Student: The target is a Paracoccaceae gamma-glutamylcyclotransferase: MKQVLVFAYGLDLHPEEIGKLCPSAKPLARASARGWRIGFFGHSRVWDGAEESLIPDPDAHVPGVIYALAPSEAEMLEAARGVKLNGTGRYFHTPIDVVTEDGLSLGAVALIKTERRAERPPSRPYRDRIAEGARLHGLDPDYIAALAALPATEPAYPVPMAIQLPIFAGSCC

The starting design is a 65-residue minibinder: MNNEDVKEIAKIIKKDPELRELLRKIIIESWKNGKFGYMSLYFKKAKEAGMDDFKIFREAMREAQ

How does it sit?

Tutor: Every structure and outcome here is computed, with no binding measured. The binder's W31, in helix 2, and F36 and M39, in helix 3, gather around target F92. Further along helix 3, S40 hydrogen-bonds to the backbone of target H93, while L41 and K44 touch target L85. Binder F43 and helix 4's F54 and F57 meet target P95, and binder R58 and R62 form salt bridges with target D97. This design is our first parent.

Student: Does a candidate with G to W at position 37, K to R at position 47 and R to Q at position 58 lose affinity?

Tutor: Yes, predicted affinity is lost, and no reliable pose emerges. Glutamine cannot keep the salt bridge to target D97, and tryptophan may crowd target L85 and G87. Either could contribute.

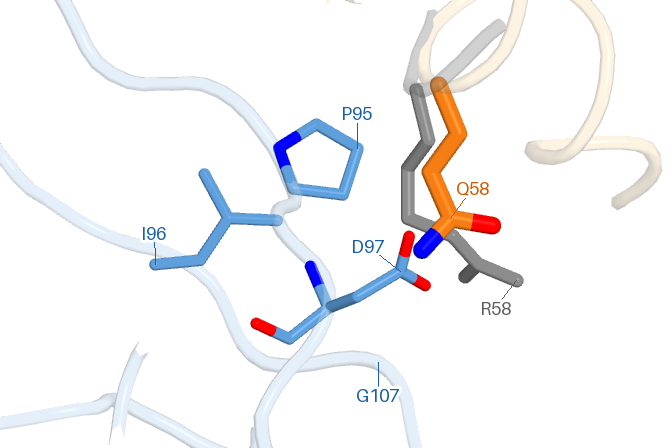
R to Q at position 58 on the parent's pose, with the old side chain gray, the new orange, and target P95, I96, D97 and G107 blue. Dashes in these pictures mark polar contacts in a single prediction; a bond that most other predictions lack is treated as absent in the text.

Student: Would L to V at position 41, F to M at position 43 and F to Y at position 54 improve on the parent?

Tutor: No, it is a predicted setback, with uncertain placement. Valine may fall short of target L85, and methionine removes a ring that lies against target H93, P95 and V109.

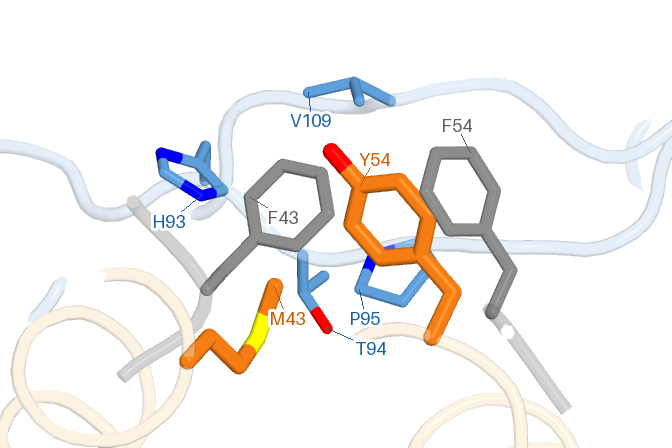
F to M at position 43 and F to Y at position 54, with target H93, P95 and V109.

Student: Is binding impaired by S to D at position 40, L to H at position 41 and F to L at position 43?

Tutor: Yes, modelled binding is impaired, and the pose is unresolved. Serine's hydroxyl can donate a hydrogen bond to the target backbone, whereas aspartate cannot and is costly to bury. That is one possible cause.

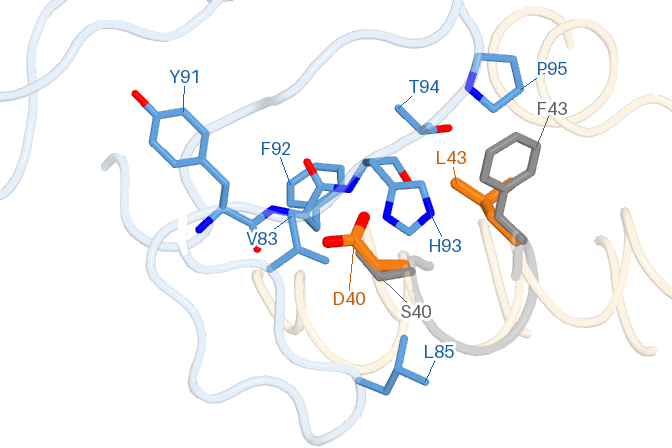
S to D at position 40 and F to L at position 43, on the parent's pose near target H93 and P95.

Student: Do W to F at position 31, F to I at position 36 and F to L at position 43 tend to improve or spoil binding?

Tutor: They tend to spoil predicted binding, leaving no trustworthy pose. Each shrinks an aromatic side chain, plausibly loosening the fit around target F92, H93 and R116.

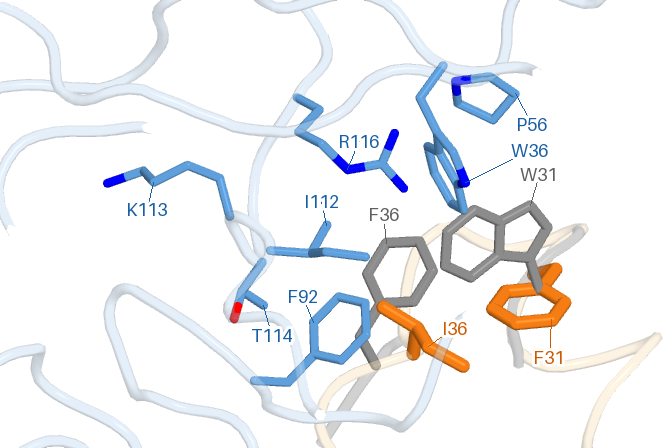
W to F at position 31 and F to I at position 36, on the parent's pose near target F92 and R116.

Student: Is affinity lost with L to M at position 41, R to E at position 58 and R to A at position 62?

Tutor: Yes, computed affinity falls. The new contacts are unclear, but both arginines that pair with target D97 are gone, and glutamate may repel it.

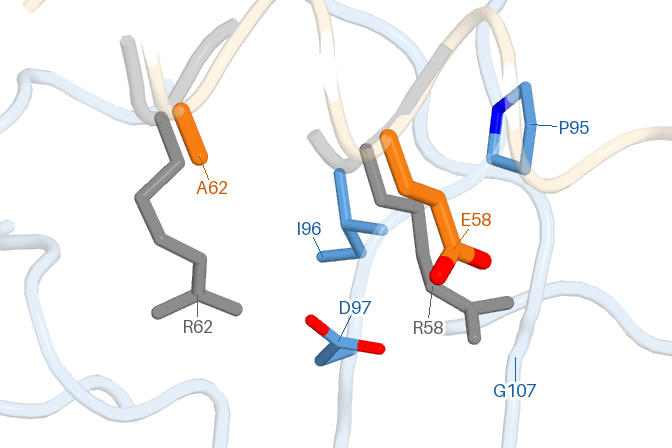
R to E at position 58 and R to A at position 62, on the parent's pose near target D97.

Student: Would L to R at position 41, K to M at position 47 and F to Y at position 57 be an improvement?

Tutor: No, a setback is predicted, without a settled pose. Arginine puts charge where leucine meets target L85, and tyrosine adds a hydroxyl near target P95. Those nonpolar neighbours may suit neither.

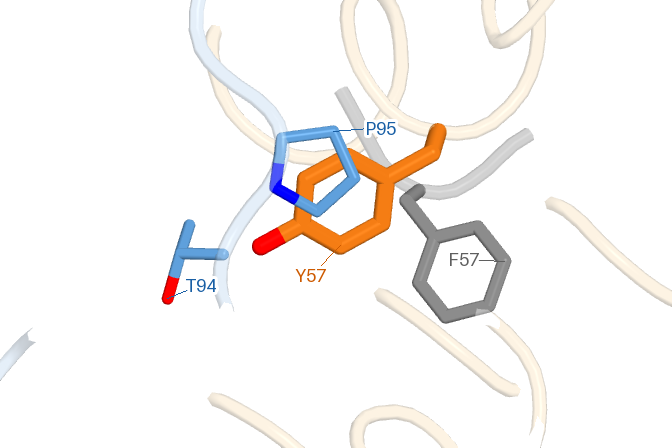
F to Y at position 57, with target T94 and P95.

Student: Do G to Y at position 37, S to Q at position 40 and F to N at position 43 impair binding?

Tutor: Yes, predicted binding suffers, and placement is doubtful. Two small residues grow and a contacting ring disappears, which may stop helix 3 lying close to the target strand around H93.

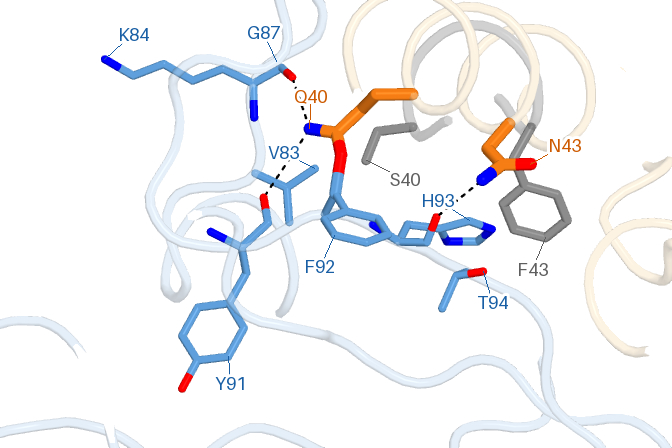
S to Q at position 40 and F to N at position 43, with target F92, H93 and T94.

Student: Do F to Y at position 36, K to I at position 44 and K to V at position 47 help or spoil binding?

Tutor: They are expected to spoil it, and no dependable pose shows why. In the parent, F36 touches target F92, T114 and R116, K44 touches target L85, and K47 has no lasting partner. The starting design remains the parent.

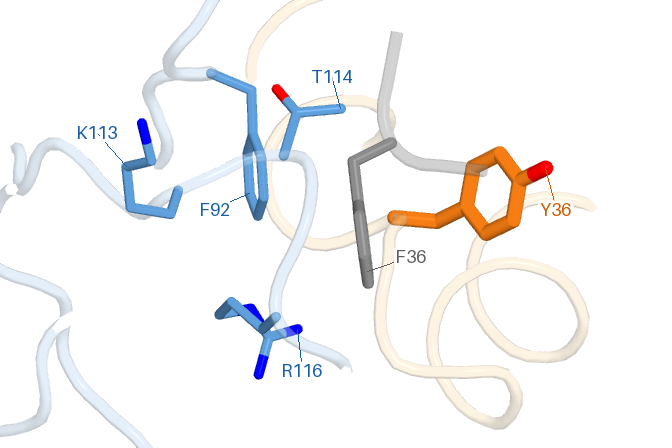
F to Y at position 36, on the parent's pose near target F92, T114 and R116.

Student: Does the candidate with F to Y at position 36, M to L at position 39 and F to Y at position 43 lose affinity?

Tutor: No, it gains greatly in predicted affinity and becomes the parent. Binder Y36 keeps a ring against target F92 and adds a hydrogen bond to target R116, while binder L39 and Y43 keep their predecessors' partners. Binder W31 trades target P56 for T94. Adding a polar bond while preserving packing may explain the gain, but no replacement is isolated, and Y36 also appears in the previous, poorer candidate.

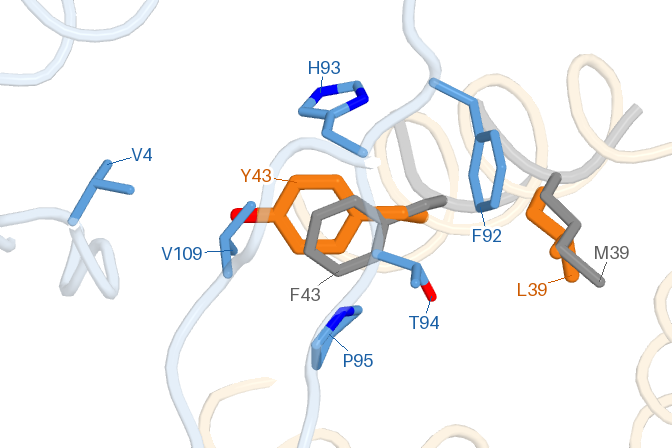
F to Y at position 43 and M to L at position 39, with target F92, H93 and P95.

Student: Would N to L at position 3, S to N at position 30 and Y to F at position 43 improve this parent?

Tutor: No, it is a large predicted setback, with no clear pose. Of these positions, only 43 steadily touches the target in the parent, and its ring survives, so the contacts leave the drop unexplained.

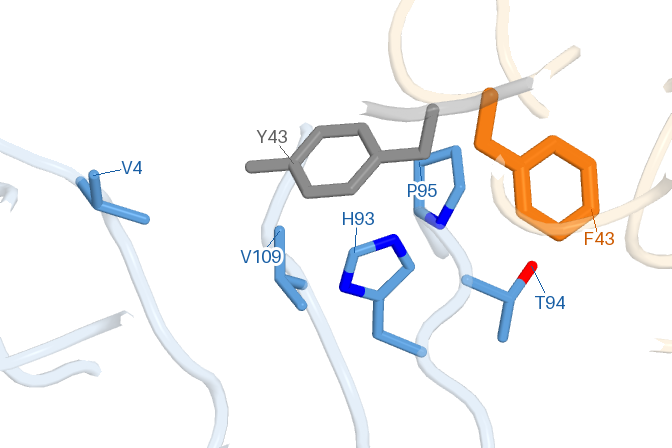
Y to F at position 43, with target H93, P95 and V109.

Student: Is binding impaired by L to M at position 41, F to I at position 54 and M to I at position 61?

Tutor: Yes, in the prediction. Binder M41 only grazes target L85, binder I54 still meets target P95, and position 61 exchanges target W36 and I96 for T94. Poorer hydrophobic packing is a plausible reason.

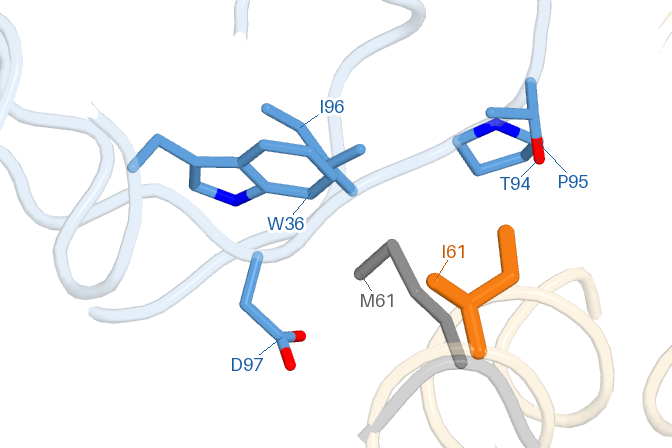
M to I at position 61, with target W36, T94 and I96.

Student: Do K to M at position 44, F to L at position 57 and R to F at position 58 tend to improve or spoil binding?

Tutor: They spoil modelled binding badly, leaving the pose uncertain. This parent's K44 and R58 form salt bridges with target E78 and D97 respectively. Nonpolar replacements cannot, which probably contributes.

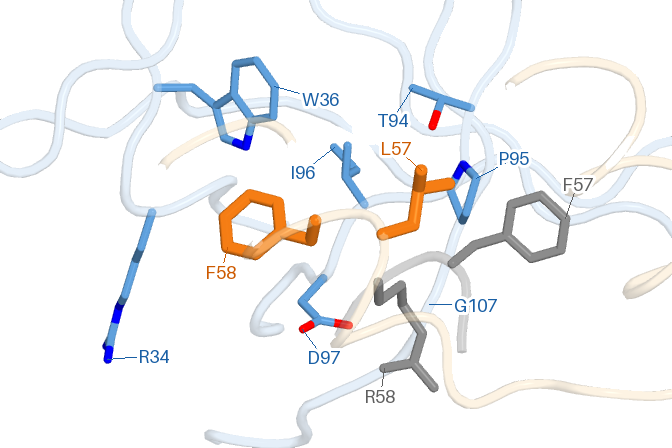
R to F at position 58 and F to L at position 57, with target P95 and D97.

Student: Is affinity lost with N to T at position 2, N to L at position 3 and K to A at position 45?

Tutor: No, predicted affinity rises sharply, making this the parent. None of the old residues has a steady target contact. Now L3, in helix 1, rests against target E75 and binder T2 brushes target L85, while A45 stays unengaged. Binder Y38 also gains a hydrogen bond to the backbone of target N86 and touches target G87. Some contacts elsewhere disappear, but the wider footprint may outweigh them.

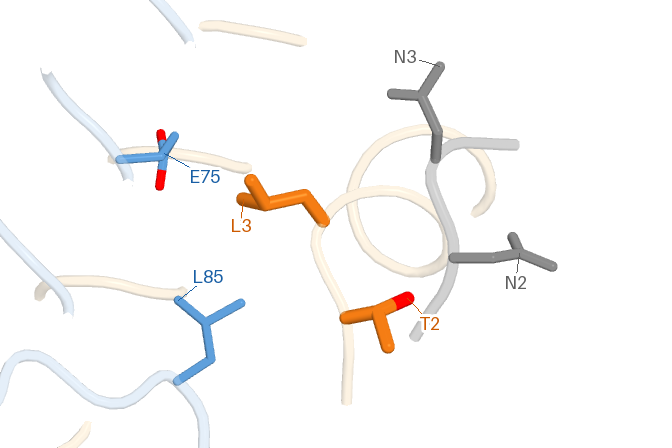
N to L at position 3 and N to T at position 2, with the old binder on the new pose near target E75 and L85.

Student: Would S to N at position 30, Y to F at position 43 and F to L at position 57 improve on that?

Tutor: No, it is a lateral change in the prediction, so the parent stays. Binder F43 still covers target H93, T94 and P95, while binder L57 keeps target P95 and I96 but loses target W36. The hydroxyl at position 43 seems dispensable here. Binder L3, N30 and F43 fare badly together in an earlier candidate, so their effect appears to depend on the surrounding sequence.

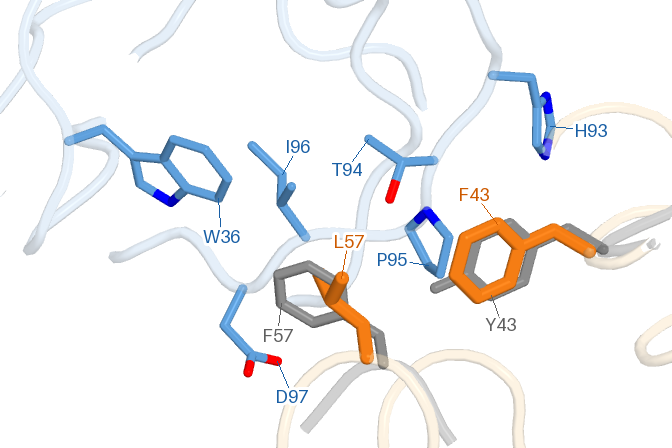
F to L at position 57 and Y to F at position 43, with target W36, H93 and P95.

Student: Is binding impaired by A to L at position 45, F to Y at position 54 and F to M at position 57?

Tutor: No, predicted binding is preserved, and the parent is kept. Binder Y54 adds a hydrogen bond to the backbone of target A108, binder M57 keeps target W36 and P95 but loses I96, and L45 finds no steady partner. An extra hydrogen bond need not bring a net gain.

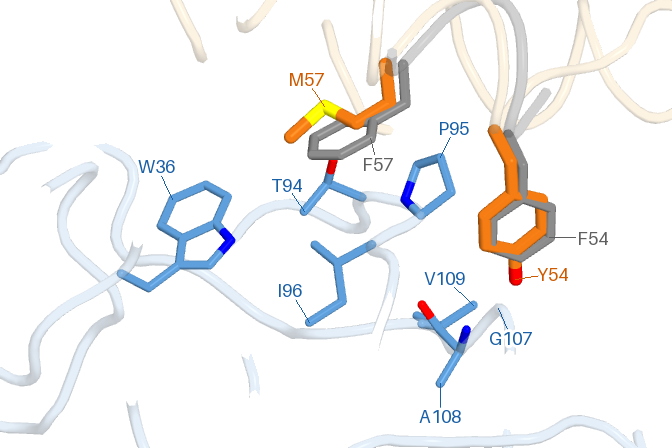
F to Y at position 54 and F to M at position 57, with target P95, I96 and A108.

Student: Do T to V at position 2, Y to N at position 36 and L to N at position 39 improve or spoil binding?

Tutor: They are predicted to spoil it severely, with no convincing pose. Binder Y36 and L39 both press against target F92, and small polar asparagines probably cover its ring poorly.

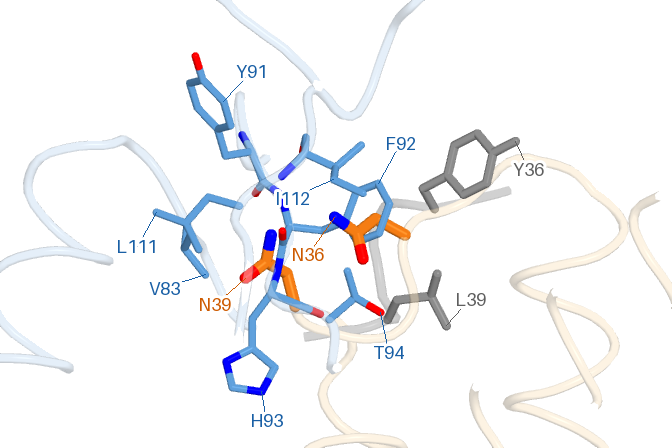
Y to N at position 36 and L to N at position 39, on the parent's pose near target F92.

Student: Does the candidate with Y to E at position 36, D to N at position 53 and R to Y at position 58 lose affinity?

Tutor: Yes, predicted affinity drops steeply. Binder E36 touches target F92 and forms a salt bridge with target R116, but loses target T114. Binder N53 lets go of target P95, and binder Y58 lies against target D97 without a salt bridge. The bond to target N86 and binder L41's contact with target L85 also vanish. The new charge pair apparently cannot offset these losses.

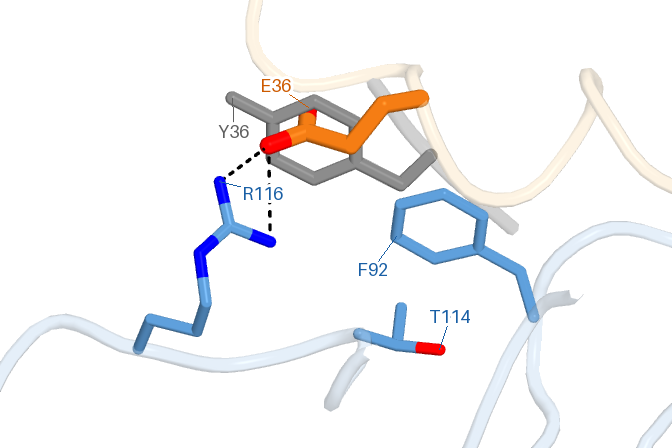
Y to E at position 36, with target F92, T114 and R116.

Student: Which design is best overall?

Tutor: The current parent, carrying T2, L3, Y36, L39, Y43 and A45. It has a confidently modelled interface and is predicted to bind far better than the start.

Its sequence is: MTLEDVKEIAKIIKKDPELRELLRKIIIESWKNGKYGYLSLYYKAAKEAGMDDFKIFREAMREAQ

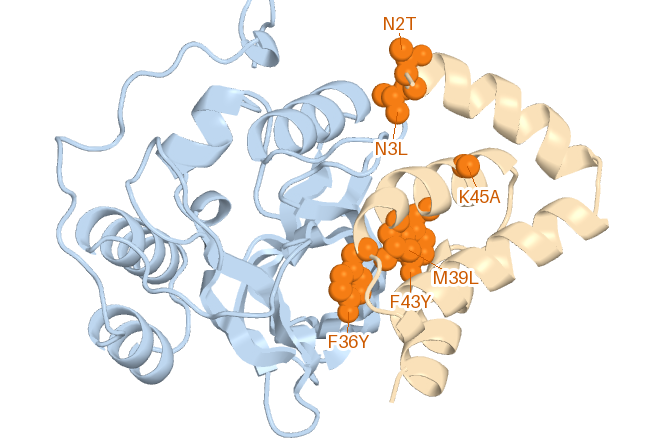
The final complex, with the target pale blue, the binder pale orange and side chains differing from the start as orange spheres.

Student: What does this target want from a binder?

Tutor: The predictions favor aromatic and nonpolar cover along the target strand from F92 to I96. Binder W31, Y36 and L39 surround target F92, with Y36 also bonding to target R116. Rings at binder positions 43 and 54 meet target P95, and either phenylalanine or tyrosine can serve in the final background. Position 57 appears to tolerate leucine or methionine.

Around that core, they favor binder K44 facing target E75 and E78, binder R58 facing target D97, and leucines at positions 3 and 41. Binder Y38 and the small S40 supply hydrogen bonds to the target backbone.

Because the replacements come in groups, these preferences are inferences. The predictions disfavor candidates that remove those positive charges, add bulk at position 37 or 40, or trade the cover over target F92 for smaller polar or charged side chains.